Side-chain swaps in a nanobody against a phage regulatory CII family protein

The target, a phage regulatory CII family protein from Mailhella (possibly one domain of it): MKRRTEAMLFHDFSMLVQDVVVSAPCGVQMLARRVGKTYPTLMREVNPYDKGAKLGADTLLNIMLVSRDVRPLEYMAQLMGLRLERMPGKEEGE

The starting nanobody, numbered sequentially along its chain: QVQLVESGGGLVQPGRSLRLSCAASGYDLSEGIVAWYRQAPGKQRELVASIFSSGFTNYADSVKGRFTISRDNGKNTVYLQMNSLKPEDTAVYYCNVIVYDYWGQGTQVTVSS

Folding the sequences together gives this model.
Amino acid sequence: MKRRTEAMLFHDFSMLVQDVVVSAPCGVQMLARRVGKTYPTLMREVNPYDKGAKLGADTLLNIMLVSRDVRPLEYMAQLMGLRLERMPGKEEGE
Amino acid sequence: QVQLVESGGGLVQPGRSLRLSCAASGYDLSEGIVAWYRQAPGKQRELVASIFSSGFTNYADSVKGRFTISRDNGKNTVYLQMNSLKPEDTAVYYCNVIVYDYWGQGTQVTVSS
């Protein structure tokens, strides 16, 4: 078998977003507050093994904006056959 | 046409180390996300580690602190250093280039007394 399944993609993406959340520089409790979630709710939404909780696109965007970790964006770009480039004049601040 | 070749697998005792290599031709591994997956008999493939174009890495909980993914751009090769190996690490290990969903042939790692 030489292709990723849809289930593998969703699981691996959730693992990535979970790592972004738990490694956030401001700490996971503050990140949850800043994205408008309780800590337990956020952790359910990024748990790759939780079948019932859904991570909303607005929450994902806010996770990246607050954490300044663009790994989820790079993953999505690569799945779409694209790569990221830093815009001219944007300082490296991550 | 992209080709990926994994190497470095083998049979080792628990607690020992192995280093896997994924060498690529036809694709510059520094431009994208490269991942190591593993598949044990009767189980689904699972993500072990990934390295992003930025150099950021991601690890499965089961291997954090024991495994290290790295990239040598001069050799167009990605490595997986596996320390403190356990029997549950026994699997075929595959490297994957996310953008093209290309897979190598895999390399067997067996950890057994």

All structures and binding effects here came from computation, not measurement.

1. With Y59L in CDR2 and V97L in CDR3, predicted binding fell far below the starting design's. The binder's Y59 had only grazed target M15, and its V97 target R4, yet the variant found no reliable pose. Those faint contacts did not explain the loss.

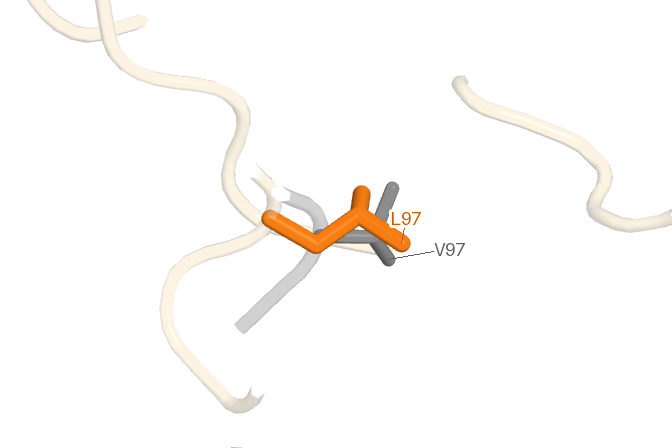
V97L, with no target residue close enough to draw; close-ups show old side chains in gray, new ones in orange and target residues in blue. In every panel, a dashed line is a polar contact in that particular model; the text follows the consensus of the predictions, so the two can differ.

2. Given E31W in CDR1 and V99A in CDR3, predicted binding rose, and both were kept. W31 traded a salt bridge with target R83 for packing against it, as aromatic rings often do with arginine. A99 still touched target Q78 but lost G81. Binder I33 gained a backbone hydrogen bond to Q78, while I98 stopped packing against target R4.

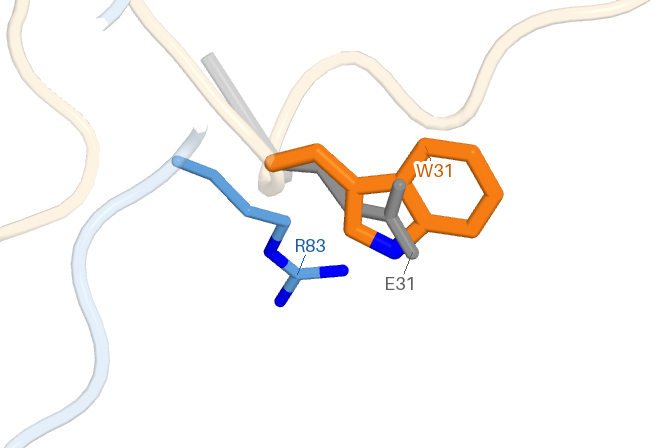
E31W beside target R83.

3. The variant carrying F52H and F56E, both in CDR2, was predicted to underperform the best design so far by a wide margin. F52 had rested against target L16, R71 and E74, and F56 against R71. With both rings replaced by polar groups, no dependable pose emerged, perhaps because too much nonpolar surface was gone.

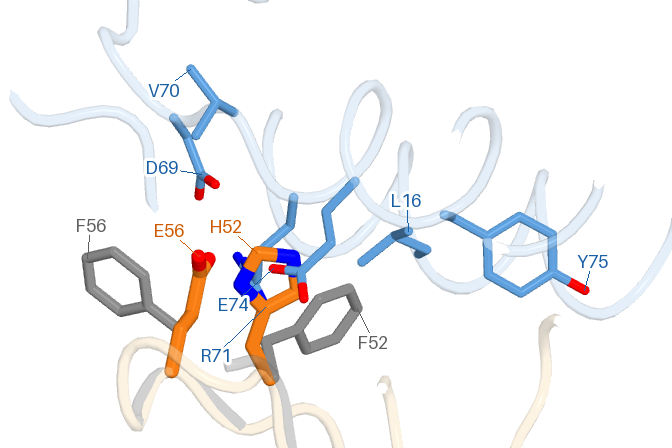
F52H and F56E laid onto the earlier pose, near target L16, R71 and E74.

4. Modelled binding dropped sharply with S53R in CDR2 and D101Y in CDR3. S53 had hydrogen-bonded to target E74, and D101 had held target R4 through a salt bridge and a hydrogen bond to its backbone. The variant could not be placed with confidence. Crowding at 53 or the lost charge at 101 could have been responsible.

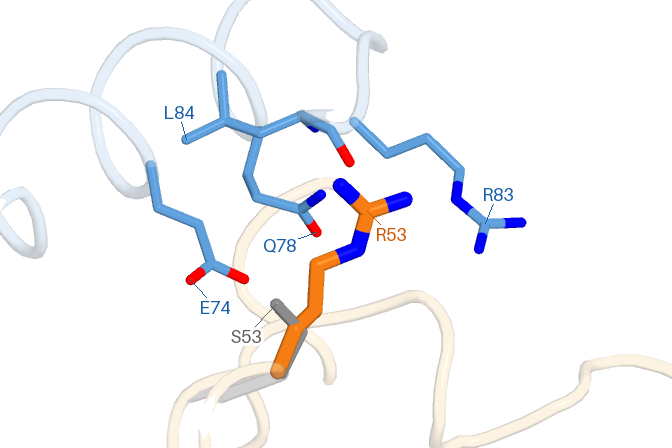
S53R laid onto the earlier pose, near target E74, Q78 and R83.

5. With Y27H in CDR1 and I98E in CDR3 in place, predicted binding fell steeply, and again no reliable pose formed. Y27 had only brushed target Q78, whereas I98 had nestled against target Y75, Q78 and L79. A carboxylate probably suited that largely nonpolar patch poorly.

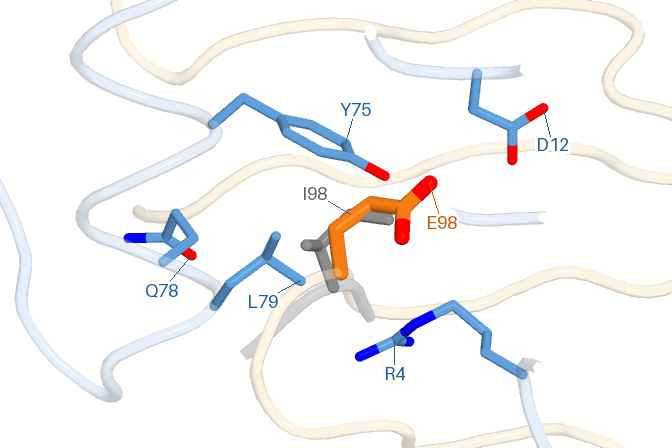
I98E laid onto the earlier pose, near target R4, Y75, Q78 and L79.

6. With S53T and N58L included in CDR2, the binder was expected to outbind the best design so far, and both were carried forward. T53 kept the hydrogen bonds to target E74 and added packing, plausibly through its extra methyl. N58 had touched only target L16, while L58 covered M15, L16 and D19, a sensible fit for leucine on a partly hydrophobic helix face. Either swap could have supplied the gain.

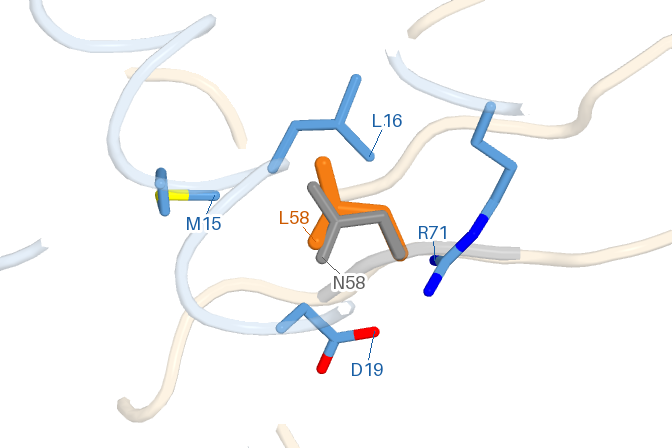
N58L beside target M15, L16, D19 and R71.

7. Given F52H and L58I in CDR2, predicted binding dropped a long way. H52 still lay against target L16 and R71, but hydrogen-bonded to E74 instead of packing on it. I58, branching closer to the backbone than leucine, lost target M15, and binder A99 slipped off target Q78. The new hydrogen bond apparently did not repay the lost packing.

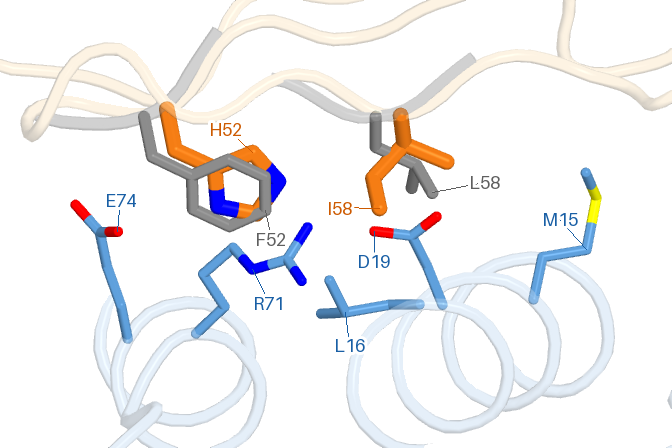
L58I and F52H beside target M15, L16, D19, R71 and E74.

8. With F52R in CDR2 and A99I in CDR3, computed binding fell heavily, leaving no trustworthy pose. A99 had contacted only target Q78. The likelier problem was putting a positive charge where phenylalanine had packed against target L16 and R71, although the swaps were not separated.

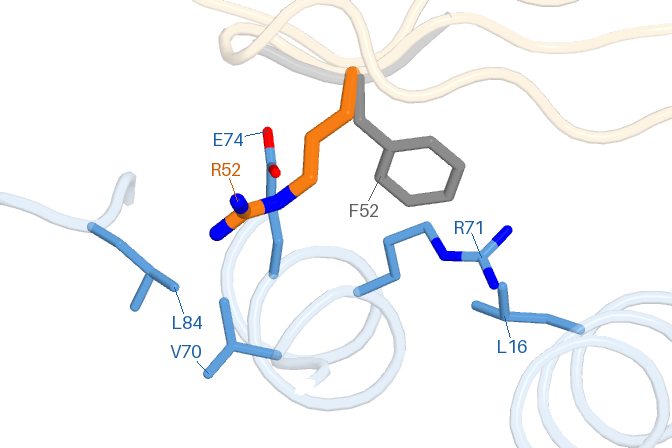
F52R laid onto the earlier pose, near target L16, R71 and E74.

9. The binder with F56N in CDR2 and I98E in CDR3 was predicted to underperform the best design so far. N56 still leaned on target R71. E98 formed a salt bridge with target R4 but gave up Y75, Q78 and L79. Binder Y37 picked up a hydrogen bond to R4 as N96 lost one, and Y37 and W103 both left target M8. The charge pair seemed a poor trade for that packing.

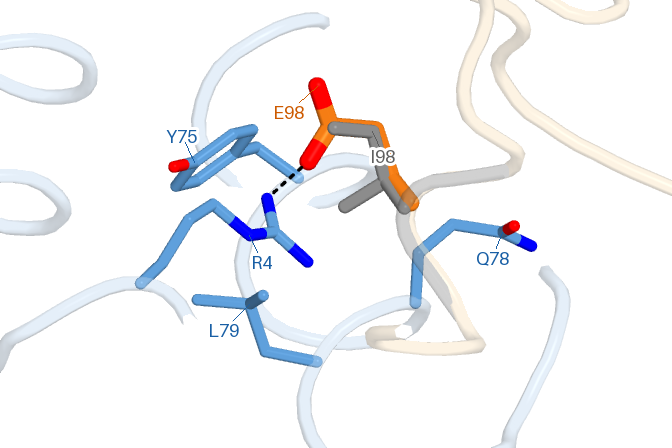
I98E beside target R4, Y75, Q78 and L79.

10. Predicted binding, given G32P in CDR1 and Y100H in CDR3, dropped greatly. Neither position had much direct contact before or after. The binder's CDR3 gained backbone hydrogen bonds with target R4 and packing on R3, but N96 lost its bond to R4, T53 its packing on target E74, and A99 its contact with Q78. Proline's rigidity may have disturbed the loops.

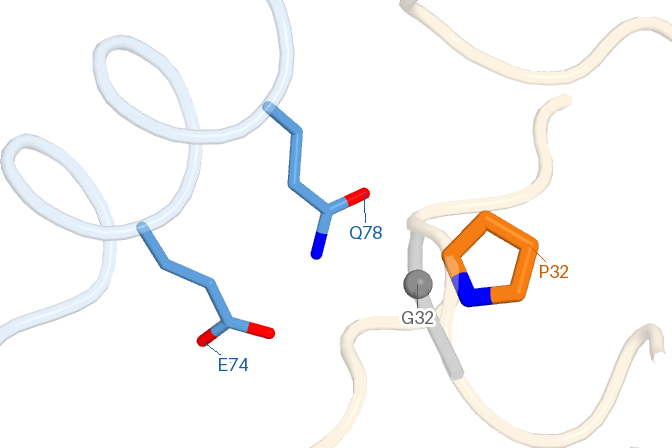
G32P beside target E74 and Q78.

11. With G32Q in CDR1 and I98V in CDR3, predicted binding stayed level, and neither was kept. Q32 merely skimmed target Q78. V98 lost Q78 but retained target Y75, L79 and the backbone hydrogen bond to R4, suggesting that a smaller hydrophobic residue could do the job.

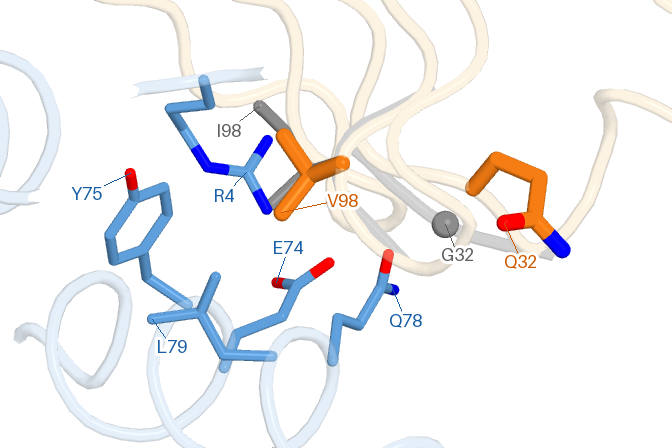
I98V and G32Q beside target R4, E74, Y75, Q78 and L79.

12. The variant with N96L and V97P in CDR3 was expected to track the best design so far closely, and was not adopted. L96 could not make asparagine's hydrogen bond to target R4, P97 lost a faint contact there, and binder A99 left target Q78. Those contacts appeared dispensable.

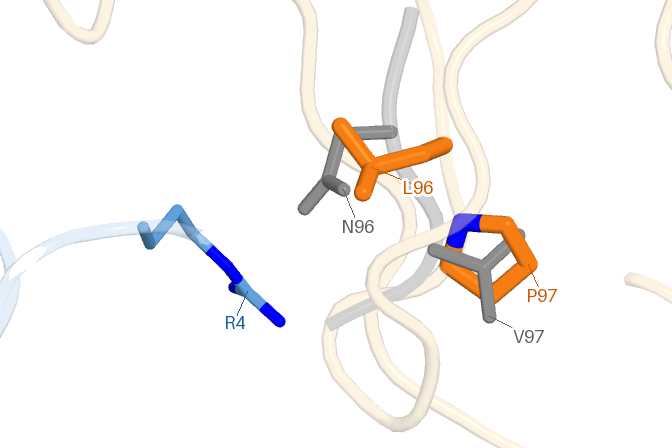
N96L and V97P beside target R4.

13. Given G32R in CDR1 and L58Y in CDR2, modelled binding dropped. R32 hardly reached target Q78. Y58 covered the same target residues as leucine, M15, L16 and D19, but the binder's framework L47 lost M15. The bulkier ring may have crowded its neighbour.

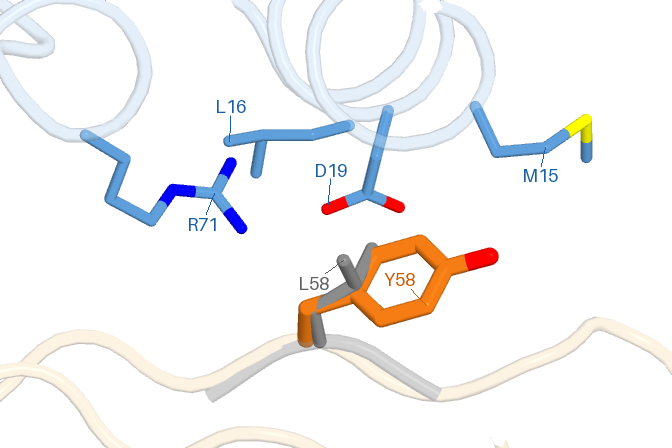
L58Y beside target M15, L16, D19 and R71.

14. With N96R and D101N in CDR3, predicted binding fell. R96 lost the hydrogen bond to target R4, and N101 made none of aspartate's contacts with target R3 and R4. Binder I98 also lost its bond to R4, and R45 its packing on target M8. Adding a positive charge and removing a negative one probably suited this basic stretch badly.

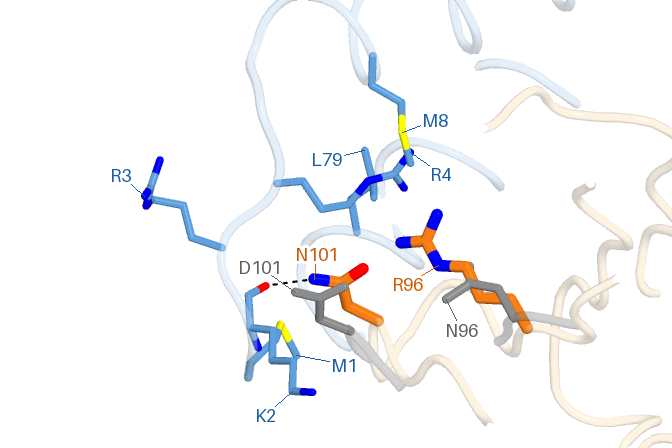
D101N and N96R beside target K2, R3, R4 and M8.

15. With F56S in CDR2 and N96H in CDR3 included, the binder was predicted to outbind the best design so far, and both stayed in. S56 still touched target R71, and H96 still hydrogen-bonded to target R4. The unchanged contacts left the gain unexplained, but position 56 evidently did not need a ring.

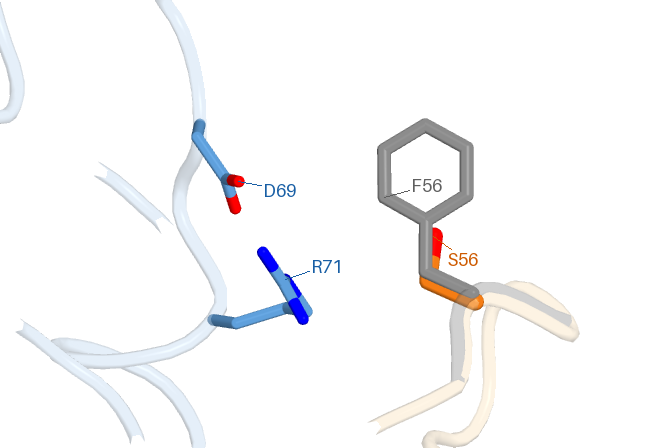
F56S beside target D69 and R71.

16. Computed binding dropped steeply given F52G and T57D in CDR2. Glycine lost the packing on target L16, R71 and E74, and D57 lost the backbone hydrogen bond to R71. The pose shifted: binder I33 moved from target E74 and Y75 to L16 and D19, and W31 lost its backbone bond to target Q78. The phenyl ring may have held the binder in register.

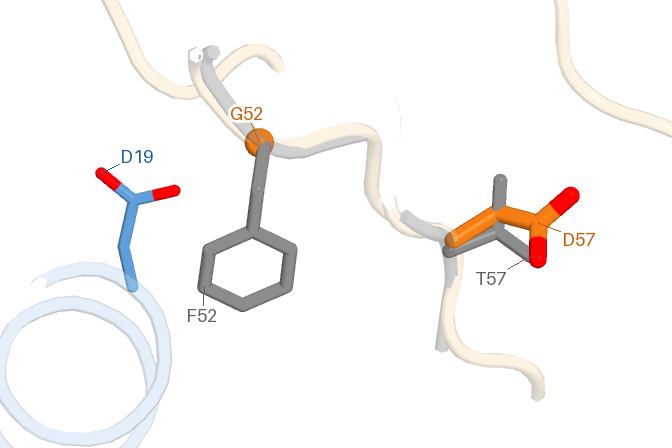
F52G and T57D near target D19, with the old binder laid onto the new pose.

17. With L58P in CDR2 and D101T in CDR3, predicted binding fell drastically, with no credible pose. L58 had covered target M15, L16 and D19, and D101 had formed a salt bridge with target R4. Proline can distort a strand and threonine has no charge, so either could have been to blame.

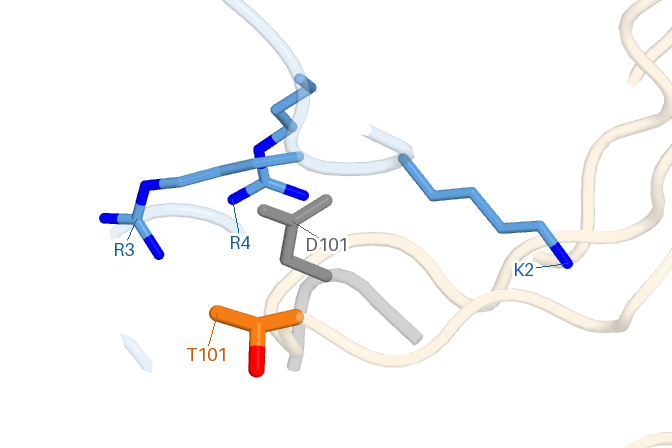
D101T laid onto the earlier pose, near target K2, R3 and R4.

18. The binder with W31E in CDR1 and A99V in CDR3 was expected to track the best design so far closely, and was set aside. E31 regained the salt bridge with target R83 but lost a backbone bond to Q78, while V99 packed against target Q78 and G81. This reversed variant 2, so that pair's advantage seemed to depend on the rest of the sequence.

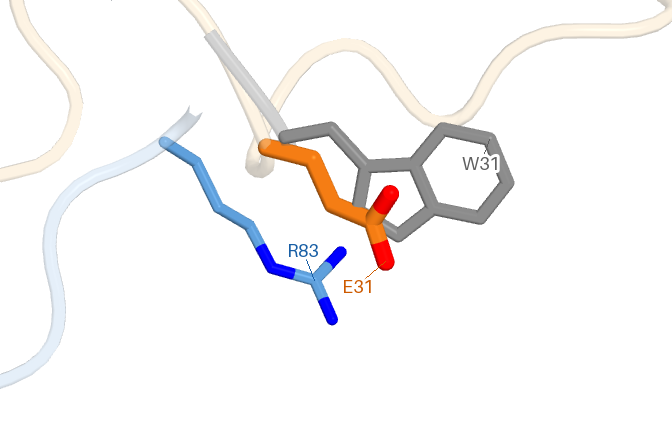
W31E beside target R83.

19. Given I33S in CDR1 and H96W in CDR3, predicted binding dropped sharply. I33 had packed against target E74, Y75 and Q78, whereas S33 made only a backbone hydrogen bond to E74. W96 packed on target R4 instead of hydrogen-bonding to it. Binder K64 and D101 lost their salt bridges to target D19 and R4, and W103 left M8. Lost packing at 33 or excess bulk at 96 may have unsettled the interface.

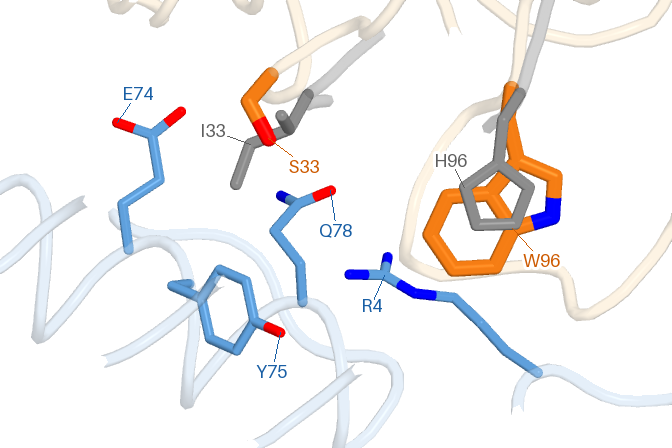
I33S and H96W beside target R4, E74, Y75 and Q78.

The best design overall was variant 15, carrying E31W, S53T, F56S, N58L, N96H and V99A. It had a confidently modelled interface and was predicted to bind far better than the start: QVQLVESGGGLVQPGRSLRLSCAASGYDLSWGIVAWYRQAPGKQRELVASIFTSGSTLYADSVKGRFTISRDNGKNTVYLQMNSLKPEDTAVYYCHVIAYDYWGQGTQVTVSS

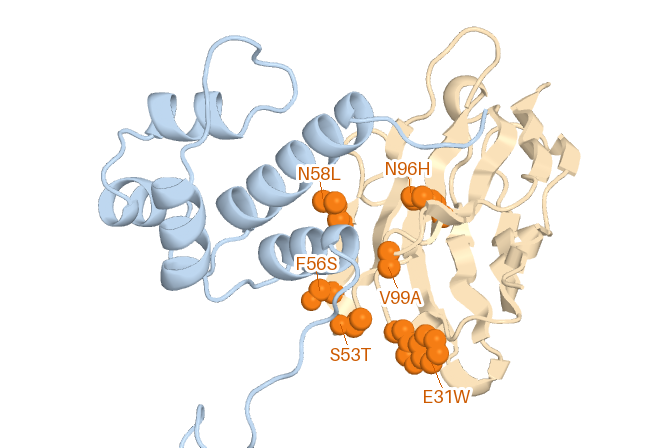
The final complex, with the target in pale blue, the binder in pale orange and side chains that differ from the start as orange spheres.

Because swaps came in pairs, single-position preferences remained inferences. Against the target's helices, the predictions favored hydrophobic binder residues: F52 on L16, R71 and E74, L58 on M15 and L16, I33 on E74, Y75 and Q78, and isoleucine or valine at 98 near L79. They also favored a small hydroxyl residue at 53 for target E74 and aspartate at 101 for target R4. Serine served at 56, histidine at 96, and tryptophan or glutamate at 31.

The binder's framework Y37, R45, L47 and W103 lay against target K2, M8, D12 and M15, and K64 paired with D19, though none was varied. The predictions disfavored every variant that replaced F52, L58 or D101, as well as those with glutamate at 98, serine at 33, proline or arginine at 32, or arginine or tryptophan at 96. Above all, they argued against trading established packing for a new hydrogen bond or salt bridge.